Antibody Fv design against the sigma factor SigJ

The target is SigJ, an ECF RNA polymerase sigma factor from Streptomyces, and the sequence used may be a single domain of it. The site is mostly helical, with nonpolar side chains lying among several arginines. No binder described here has been made or assayed, and all structures and binding outcomes are predictions.

Target sequence: MSKVEEFEELRPLLFSIAYRILGSVGEAEDAVQETWLRFDTSATRPVSAKGFLSATVTRIAIDVLRSARVRREKYVGPCCPSRS

Starting Fv: VH: EVQLQESGPSLVKPSQTLSLTCSVTGDSVSDDAWSWIRKFPGNKLEYMGYIDPLGNTFYHPSLKSRISITRDTSKNQHYLQLSSVTTEDTATYYCANFLGDYWGEGTLVTVSA VL: DIVLTQSPATLSVTPGDSVSLSCRASQSVYDELHWYQQKSHESPRLLIKYASTLESGIPSRFSGSGSGTDFTLSINSVETEDFGMYFCQQDYGDPPTFGGGTKLEIK

Backbone model:
């Protein structure tokens, strides 16, 4: 199974994880795309693609969420309607 | 500010199940991934596993047959269970968030007859 | 498992000295290498994430460098509160792993 086929099989799971953390379709898709780039550029195939990809997307999504929280905490009265 | 606190027994007998609770304040358990790490005598750290925001779990392969990480979102807690313990499971157990920037104080668990 | 080898095991210094601690990975972990400090009777404290990014609230005398397999934690002008254990940790591979630690102690 190619890297592309393996990733596409897991994409719905990865999106679900990212969306649960971020609550935004656009941000979740971005996190999934970043996860693909890390997987595609890996010189060594991980023993568990599901484990590697799940951990990677979780890490990226949490980093994004925390960056957004820091920006909101610095600005008085944040307003964040999200439509993507 | 996120704060984590481990609780549970400090002494467990061989063959029993070690059960620990991590209480989280300042964040929702359902909005992050949460990890358990242990530190053996001699300062060796081992990443045991984590539970993600969907409730899926990922475990160290050497522990997979004995470990269970669960959560209760209504109590804002997550839990570690390690079955069939031996003296080699004596360690300080920490809960942490997934990125590792918030850690509990740690709790020493001794496995002894 | 990806093995992280830290050297030296112990580093004895006087406050004001500048030091470097090494972490070598058994295979490339790219930039997925993080540094923790742990003082006696305390929890680990994240210092550096992604090889070189200083965690919020950590003094600027701490810095990290490296990529791939060779990583360095540097402390510019050690202060008395810096003594303790330092661990590197990778989370590129499954499972995540820690190095064996470097003890920074007063000379």
């Amino acid at each position: 199974m190619s890297k592309v086929e393996e990733f596409e099989e897991l994409r719905p799971l990865l999106f679900s994880i990212a969306y649960r953390i971020l609550g935004s379709v656009g941000e979740a898709e971005d996190a999934v795309q970043e996860t693909w780039l890390r997987f595609d550029t890996s010189a060594t195939r991980p023993v568990s693609a599901k484990g590697f990809l799940s951990a990677t997307v979780t890490r990226i999504a949490i980093d994004v969420l925390r960056s957004a929280r820091v920006r909101r905490e610095k600005y008085v009265g944040p307003c964040c309607p999200s439509r993507s | 500010e996120v704060q984590l606190q481990e609780s549970g027994p400090s002494l467990v007998k061989p063959s029993q199940t070690l059960s620990l609770t991590c209480s989280v304040t300042g964040d929702s358990v359902s909005d992050d991934a949460w990890s358990w790490i242990r530190k053996f005598p001699g300062n060796k750290l081992e990443y045991m596993g984590y539970i993600d925001p969907l409730g899926n779990t990922f475990y160290h392969p050497s522990l997979k047959s004995r470990i269970s990480i669960t959560r209760d979102t209504s109590k804002n807690q997550h839990y570690l269970q390690l079955s069939s313990v031996t003296t080699e499971d004596t360690a300080t157990y920490y809960c942490a968030n997934f990125l590792g920037d918030y850690w509990g104080e740690g709790t020493l668990v001794t496995v002894s007859a | 498992d990806i093995v992280l080898t830290q050297s030296p095991a112990t580093l004895s210094v006087t406050p004001g000295d500048s030091v470097s601690l090494s972490c070598r990975a058994s295979q490339s972990v790219y930039d997925e290498l993080h540094w923790y400090q742990q003082k006696s009777h305390e929890s680990p404290r994240l210092l550096i994430k992604y090889a070189s990014t200083l965690e919020s609230g950590i003094p600027s005398r701490f810095s990290g460098s490296g990529s791939g397999t060779d990583f360095t934690l540097s402390i510019n002008s050690v202060e008395t509160e810096d003594f303790g254990m330092y661990f590197c940790q990778q989370d590129y591979g499954d499972p995540p792993t820690f190095g064996g630690g470097t003890k920074l102690e007063i000379k």

Binder residues carry the prefix H: for the heavy chain or L: for the light chain, and target residues have no prefix. Numbering runs sequentially along each chain and follows no antibody scheme.

At the start, CDR-H3 lies against Ala55, Thr58, Arg59, Ile62 and Arg66, while CDR-H2 reaches from Ser16, Ile17, Arg20 and Ile21 across to Ser54. The light chain meets Arg38, Thr41, Ser42, Phe52, Arg59 and Asp63. Each step is compared with the working design, the best one so far, which is initially the starting Fv.

1. H:phenylalanine 98 to glutamate and L:aspartate 91 to glutamate together rank far lower, and are dropped. H:Phe98, in CDR-H3, rests against Ala55, Thr58, Arg59 and Ile62, and L:Asp91, in CDR-L3, forms a salt bridge with Arg59. The variant has no reliably predicted placement on the target. Putting a charge on a largely nonpolar patch is a likely cause, though the two changes are not separated.

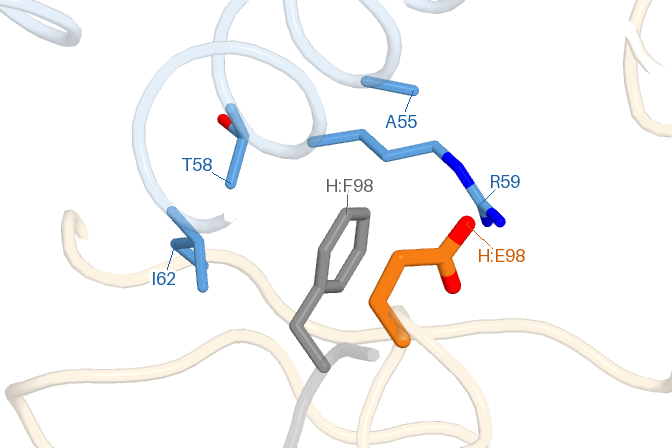
H:Phe98 to glutamate beside Ala55, Thr58, Arg59 and Ile62, with the old side chain gray, the new one orange and target residues blue. The close-ups each come from a single predicted structure, whose polar contacts are dashed; the text goes by what most predictions agree on, which may be fewer bonds.

2. L:aspartate 91 to alanine leaves computed binding about level, and the working design stands. The salt bridge and side-chain packing with Arg59 disappear, while the backbone hydrogen bond remains. The acid seems dispensable, perhaps because L:Glu32 also pairs with Arg59.

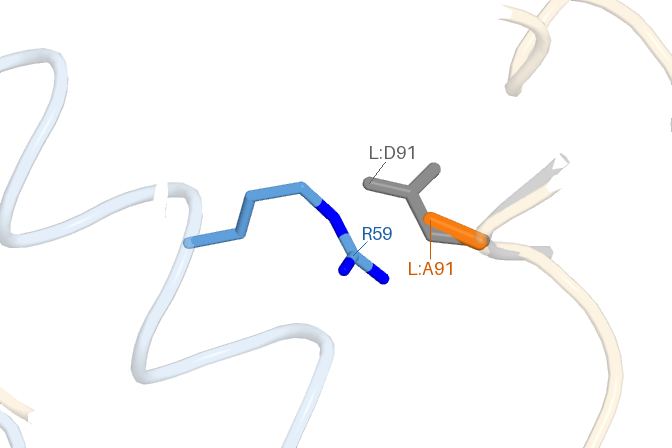
L:Asp91 to alanine, next to Arg59.

3. With H:tyrosine 50 to phenylalanine and L:aspartate 91 to glutamine, computed binding goes down, so neither is kept. H:Tyr50, in CDR-H2, touches Ala55 and hydrogen-bonds to its backbone, which phenylalanine has no hydroxyl to do. The new complex is too uncertain for its contacts to be read. Since L:91 can lose its charge without cost, suspicion falls on the hydroxyl, but glutamine may also fit poorly.

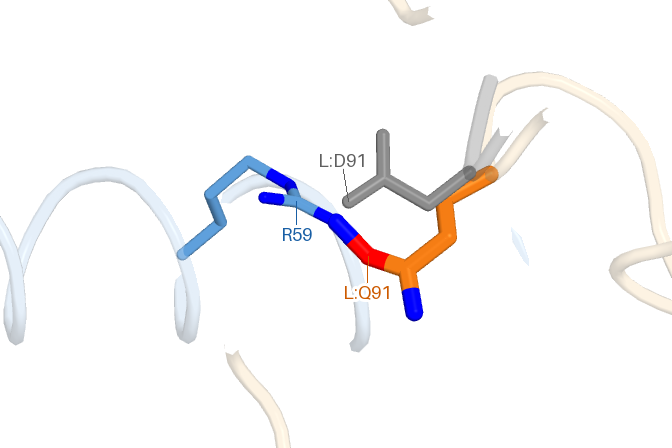
L:Asp91 to glutamine, with Arg59.

4. H:phenylalanine 58 to tyrosine with L:proline 96 to serine ranks higher and becomes the working design. In CDR-H2, the phenylalanine lies against Gly51 and Ser54. Tyrosine gives up the Gly51 contact but stays on Ser54 and hydrogen-bonds to it, a natural fit for a ring beside a small polar residue. L:96, in CDR-L3, has no lasting target contact in either form, although an indirect contribution remains possible.

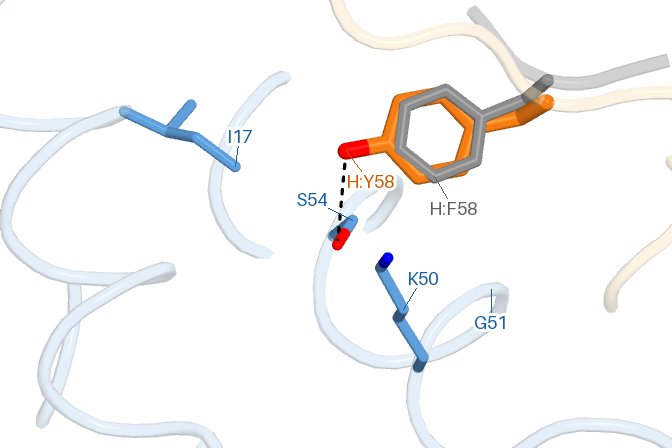
H:Phe58 to tyrosine among Ile17, Lys50, Gly51 and Ser54.

5. Changing H:serine 30 to alanine, H:aspartate 32 to glutamate and L:aspartate 91 to alanine sends computed binding up, and all three carry forward. In CDR-H1, H:Ala30 loses the serine's side-chain hydrogen bond to Arg20 but retains the backbone one. The longer H:Glu32 forms salt bridges with both Arg66 and Arg69, where aspartate reaches only Arg66. L:Ala91 now just grazes Arg59. The added reach may help, but the gain belongs to the set.

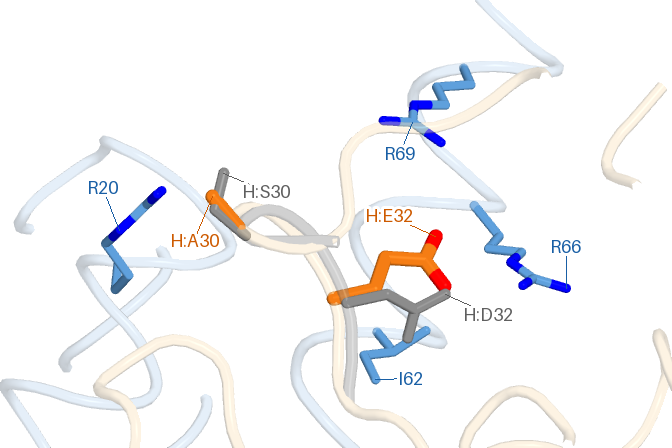
H:Asp32 to glutamate and H:Ser30 to alanine, with Arg20, Ile62, Arg66 and Arg69.

6. The combination of H:glutamate 32 to proline, H:tyrosine 50 to asparagine and L:alanine 91 to arginine ranks far lower and is discarded. H:Pro32 trades the salt bridges for contact with Ile21 and Ile62, and the short H:Asn50 no longer reaches Ala55. L:Arg91 makes a backbone hydrogen bond to Arg59 but brings a positive charge close to it. H:Ala30 and H:Asp31 also let go of Arg20. Charge repulsion, the missing tyrosine and a stiffened CDR-H1 could each contribute.

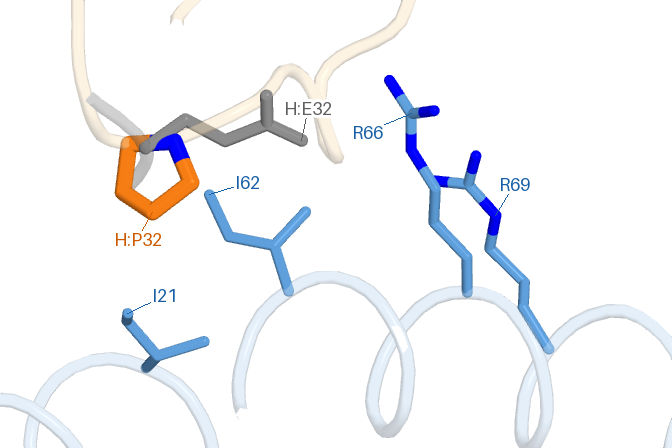
H:Glu32 to proline, near Ile21, Ile62, Arg66 and Arg69.

7. H:leucine 54 to isoleucine ranks about the same and is not adopted. Both side chains sit against Ser16, Ile17 and Arg20, so this part of CDR-H2 appears to accept either shape of hydrocarbon. Elsewhere, H:Asp52 gains contact with Ile17, while light-chain hydrogen bonds to Thr41 and Thr44 are lost.

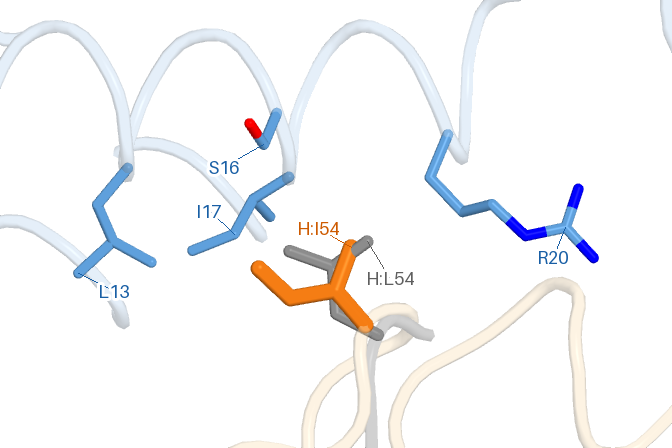
H:Leu54 to isoleucine, beside Leu13, Ser16, Ile17 and Arg20.

8. After H:valine 29 to isoleucine and H:alanine 30 to threonine, computed binding is essentially unchanged, as is the working design. H:29 stays off the target. H:Thr30 only brushes Arg20, losing the backbone hydrogen bond, and the H:Asp31 salt bridge to Arg20 goes too. Framework residue H:Arg71 also comes near that arginine. The level result suggests that these CDR-H1 links to Arg20 matter little.

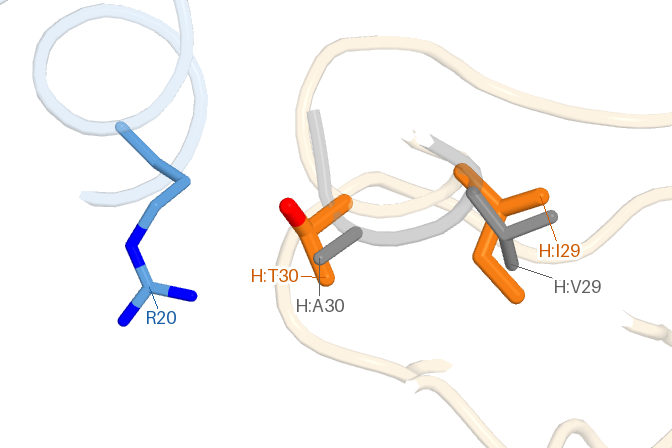
H:Ala30 to threonine and H:Val29 to isoleucine, with Arg20.

9. H:leucine 54 to glycine plus H:aspartate 101 to glycine ranks lower and is set aside. Glycine cannot cover Ser16, Ile17 and Arg20 as leucine does, and CDR-H3 loses the salt bridge from H:Asp101 to Arg66. The Fv shifts, breaking the hydrogen bond between H:Tyr50 and Ala55. New salt bridges, from H:Asp27 to Arg66 and H:Asp31 to Arg69, apparently fail to compensate. Either glycine could be responsible.

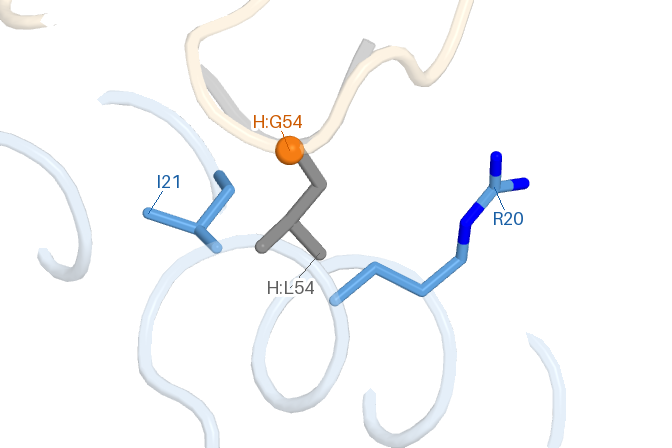
H:Leu54 to glycine near Arg20 and Ile21, with the old binder laid onto the new pose.

10. Computed binding goes far down with H:glutamate 32 to aspartate, H:phenylalanine 98 to tryptophan and H:aspartate 101 to glutamate, and none is retained. No dependable binding position emerges. Earlier working designs accommodate aspartate at H:32, so the likelier problems are a ring too bulky for the patch between Ala55 and Ile62, or a longer acid misaligned with Arg66.

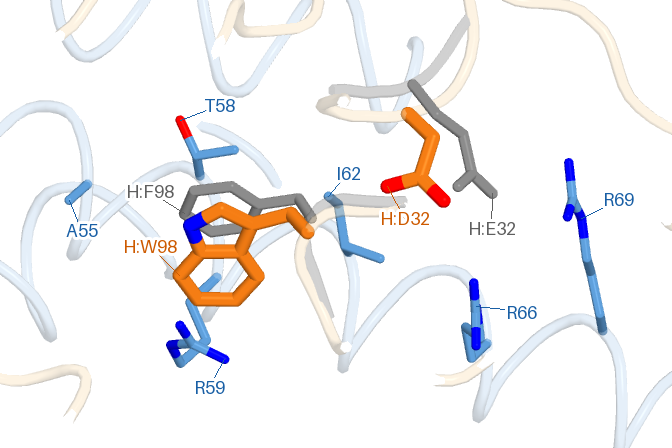
H:Phe98 to tryptophan and H:Glu32 to aspartate, laid onto the earlier pose beside Ala55, Thr58, Arg59, Ile62, Arg66 and Arg69.

11. H:phenylalanine 98 to tyrosine ranks far lower and is rejected. A single added hydroxyl is enough to leave the complex without a trustworthy placement. The surface formed by Ala55, Thr58, Arg59 and Ile62 probably offers it neither room nor a hydrogen-bond partner. That reading also fits the variants carrying polar glutamate or larger tryptophan here. The same substitution is part of a gain at H:58, where Ser54 provides a partner.

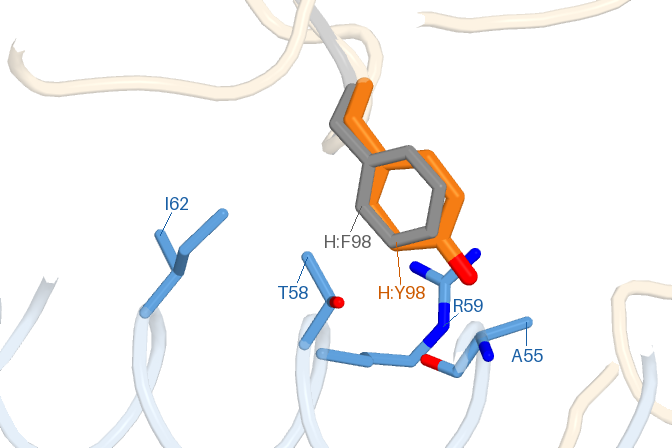
H:Phe98 to tyrosine, laid onto the earlier pose with Ala55, Thr58, Arg59 and Ile62.

12. With H:valine 29 to isoleucine and H:glutamate 32 to glycine, the design ranks higher, and both changes are kept. H:Ile29 does not engage the target, and H:Gly32 gives up the salt bridges to Arg66 and Arg69. H:Ala30 loses its hydrogen bond to Arg20, while H:Arg71 and L:Lys49 sit near the like charges of Arg20 and Arg66 respectively. These contacts do not explain the gain. Glycine may let CDR-H1 settle more comfortably, and the acid at H:32 appears unnecessary.

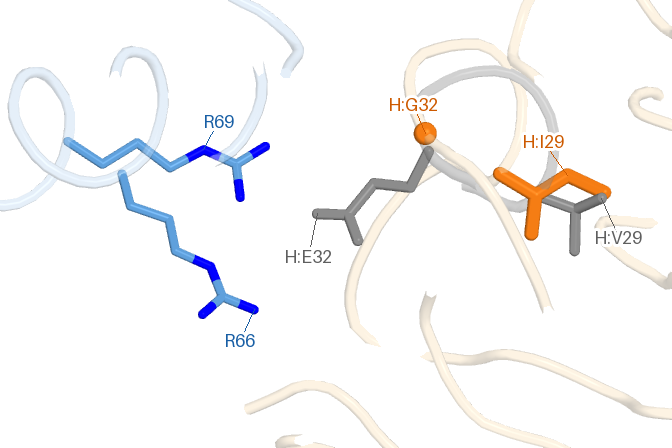
H:Glu32 to glycine and H:Val29 to isoleucine, with Arg66 and Arg69.

13. L:proline 95 to leucine takes computed binding up and joins the working design. Neither residue makes a persistent target contact, but L:Lys49 is no longer close to Arg66. The benefit is presumably indirect, through the shape of CDR-L3 or the relief of that repulsion.

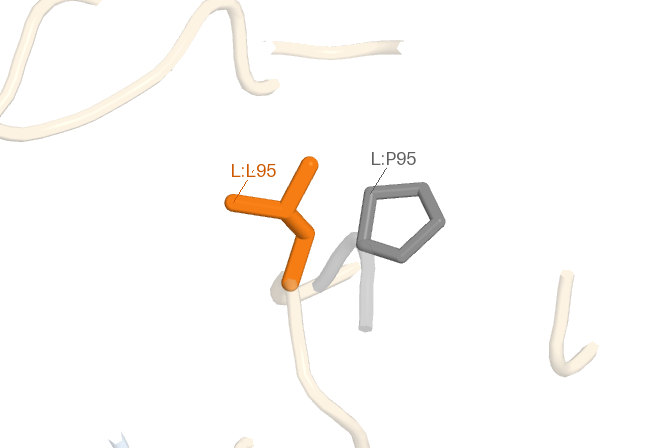
L:Pro95 to leucine, with no target residue near enough to draw.

14. H:aspartate 52 to isoleucine, H:aspartate 101 to tyrosine and L:alanine 91 to aspartate together rank far lower and go no further. H:Ile52 adds packing against Ile17 and Thr58, and L:Asp91 recovers its salt bridge with Arg59. However, H:Tyr101 scarcely meets Arg66, H:Tyr50 loses its hydrogen bond to Ala55, and H:Pro53 leaves Ile17. As in step 9, the losses at H:101 and H:50 may outweigh the new contacts, though no single change can be blamed.

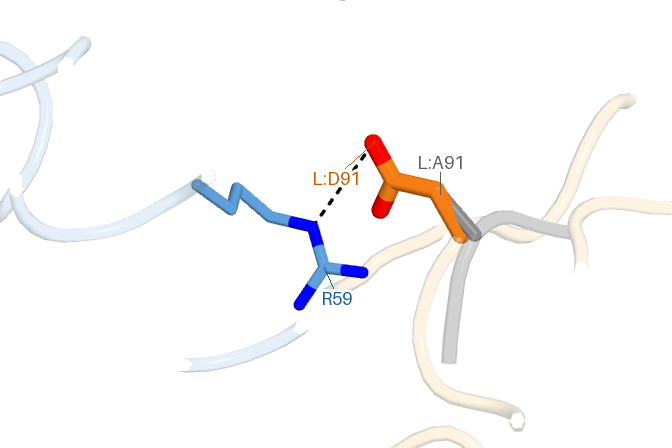
L:Ala91 to aspartate, facing Arg59.

15. L:alanine 91 to glycine makes no real difference to computed binding, so alanine stays. Both residues merely skim Arg59, which supports the view that this side chain contributes little.

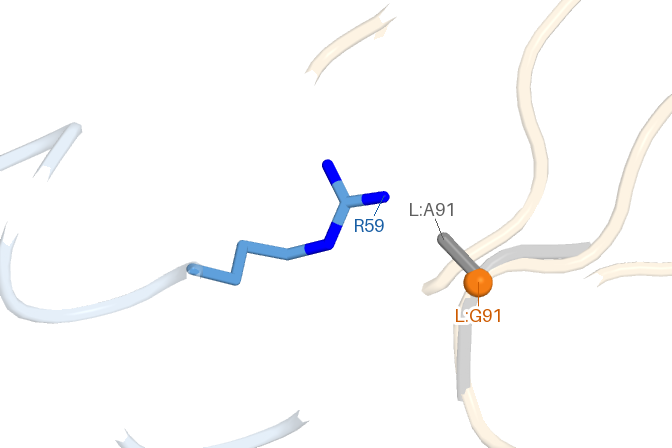
L:Ala91 to glycine, alongside Arg59.

16. With H:tyrosine 102 to arginine, L:tyrosine 30 to asparagine and L:tyrosine 92 to aspartate, the design ranks about level, and the changes are not taken up. H:102 loses a marginal contact with Arg66, and L:30, in CDR-L1, loses its hydrogen bond to the Ala43 backbone. L:Asp92 gives up the hydrogen bond to Ser42 and most of the contact with Phe52. These tyrosines appear to be peripheral, unless the changes offset one another.

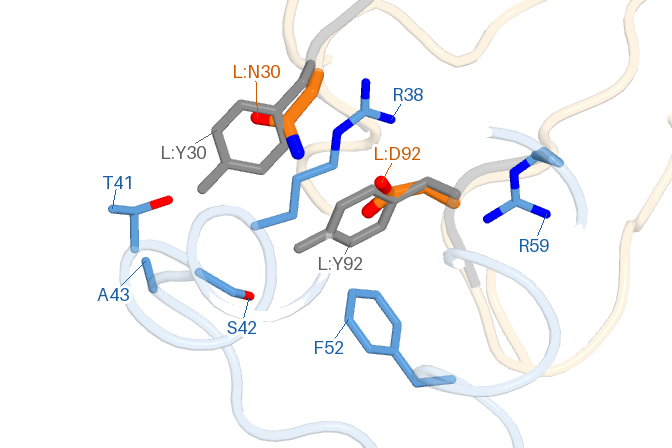
L:Tyr92 to aspartate and L:Tyr30 to asparagine, near Arg38, Thr41, Ser42, Ala43, Phe52 and Arg59.

The best design overall is the one from step 13, which ranks far higher than the start and has a confidently predicted interface. It differs from the start by H:Ile29, H:Ala30, H:Gly32, H:Tyr58, L:Ala91, L:Leu95 and L:Ser96.

Final Fv: VH: EVQLQESGPSLVKPSQTLSLTCSVTGDSIADGAWSWIRKFPGNKLEYMGYIDPLGNTYYHPSLKSRISITRDTSKNQHYLQLSSVTTEDTATYYCANFLGDYWGEGTLVTVSA VL: DIVLTQSPATLSVTPGDSVSLSCRASQSVYDELHWYQQKSHESPRLLIKYASTLESGIPSRFSGSGSGTDFTLSINSVETEDFGMYFCQQAYGDLSTFGGGTKLEIK

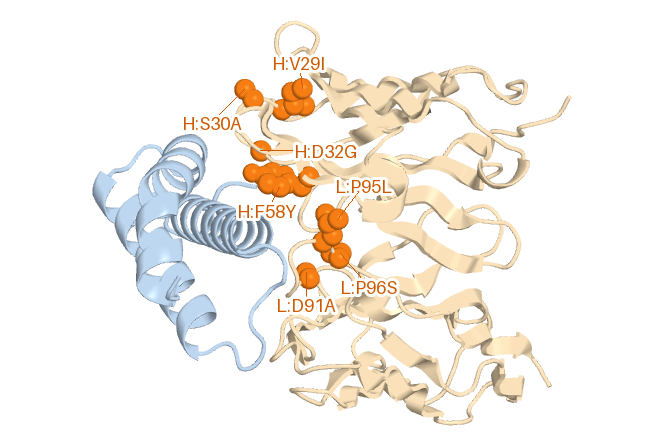
The final complex, with the target pale blue, the binder pale orange and side chains that differ from the start as orange spheres.

For this target, the predictions most clearly favor phenylalanine at H:98, lying on Ala55, Thr58, Arg59 and Ile62 next to H:Leu99. They also favor leucine or isoleucine at H:54, beside H:Pro53, to cover Ile17 and Arg20. On evidence from combined changes, they prefer tyrosine at H:50 for the Ala55 backbone, tyrosine at H:58 for Ser54, and aspartate at H:101 for Arg66. L:Glu32 pairs with Arg38 and Arg59, and L:Tyr50 hydrogen-bonds to Asp63, but neither is varied here.

The modelled interface does not need an acid opposite every arginine: small residues serve at H:32 and L:91, and leucine is favored over proline at L:95, away from the target. The predictions argue against a polar or larger side chain at H:98 and, less firmly, against removing the H:50 hydroxyl, replacing H:Asp101 or placing a positive charge beside Arg59.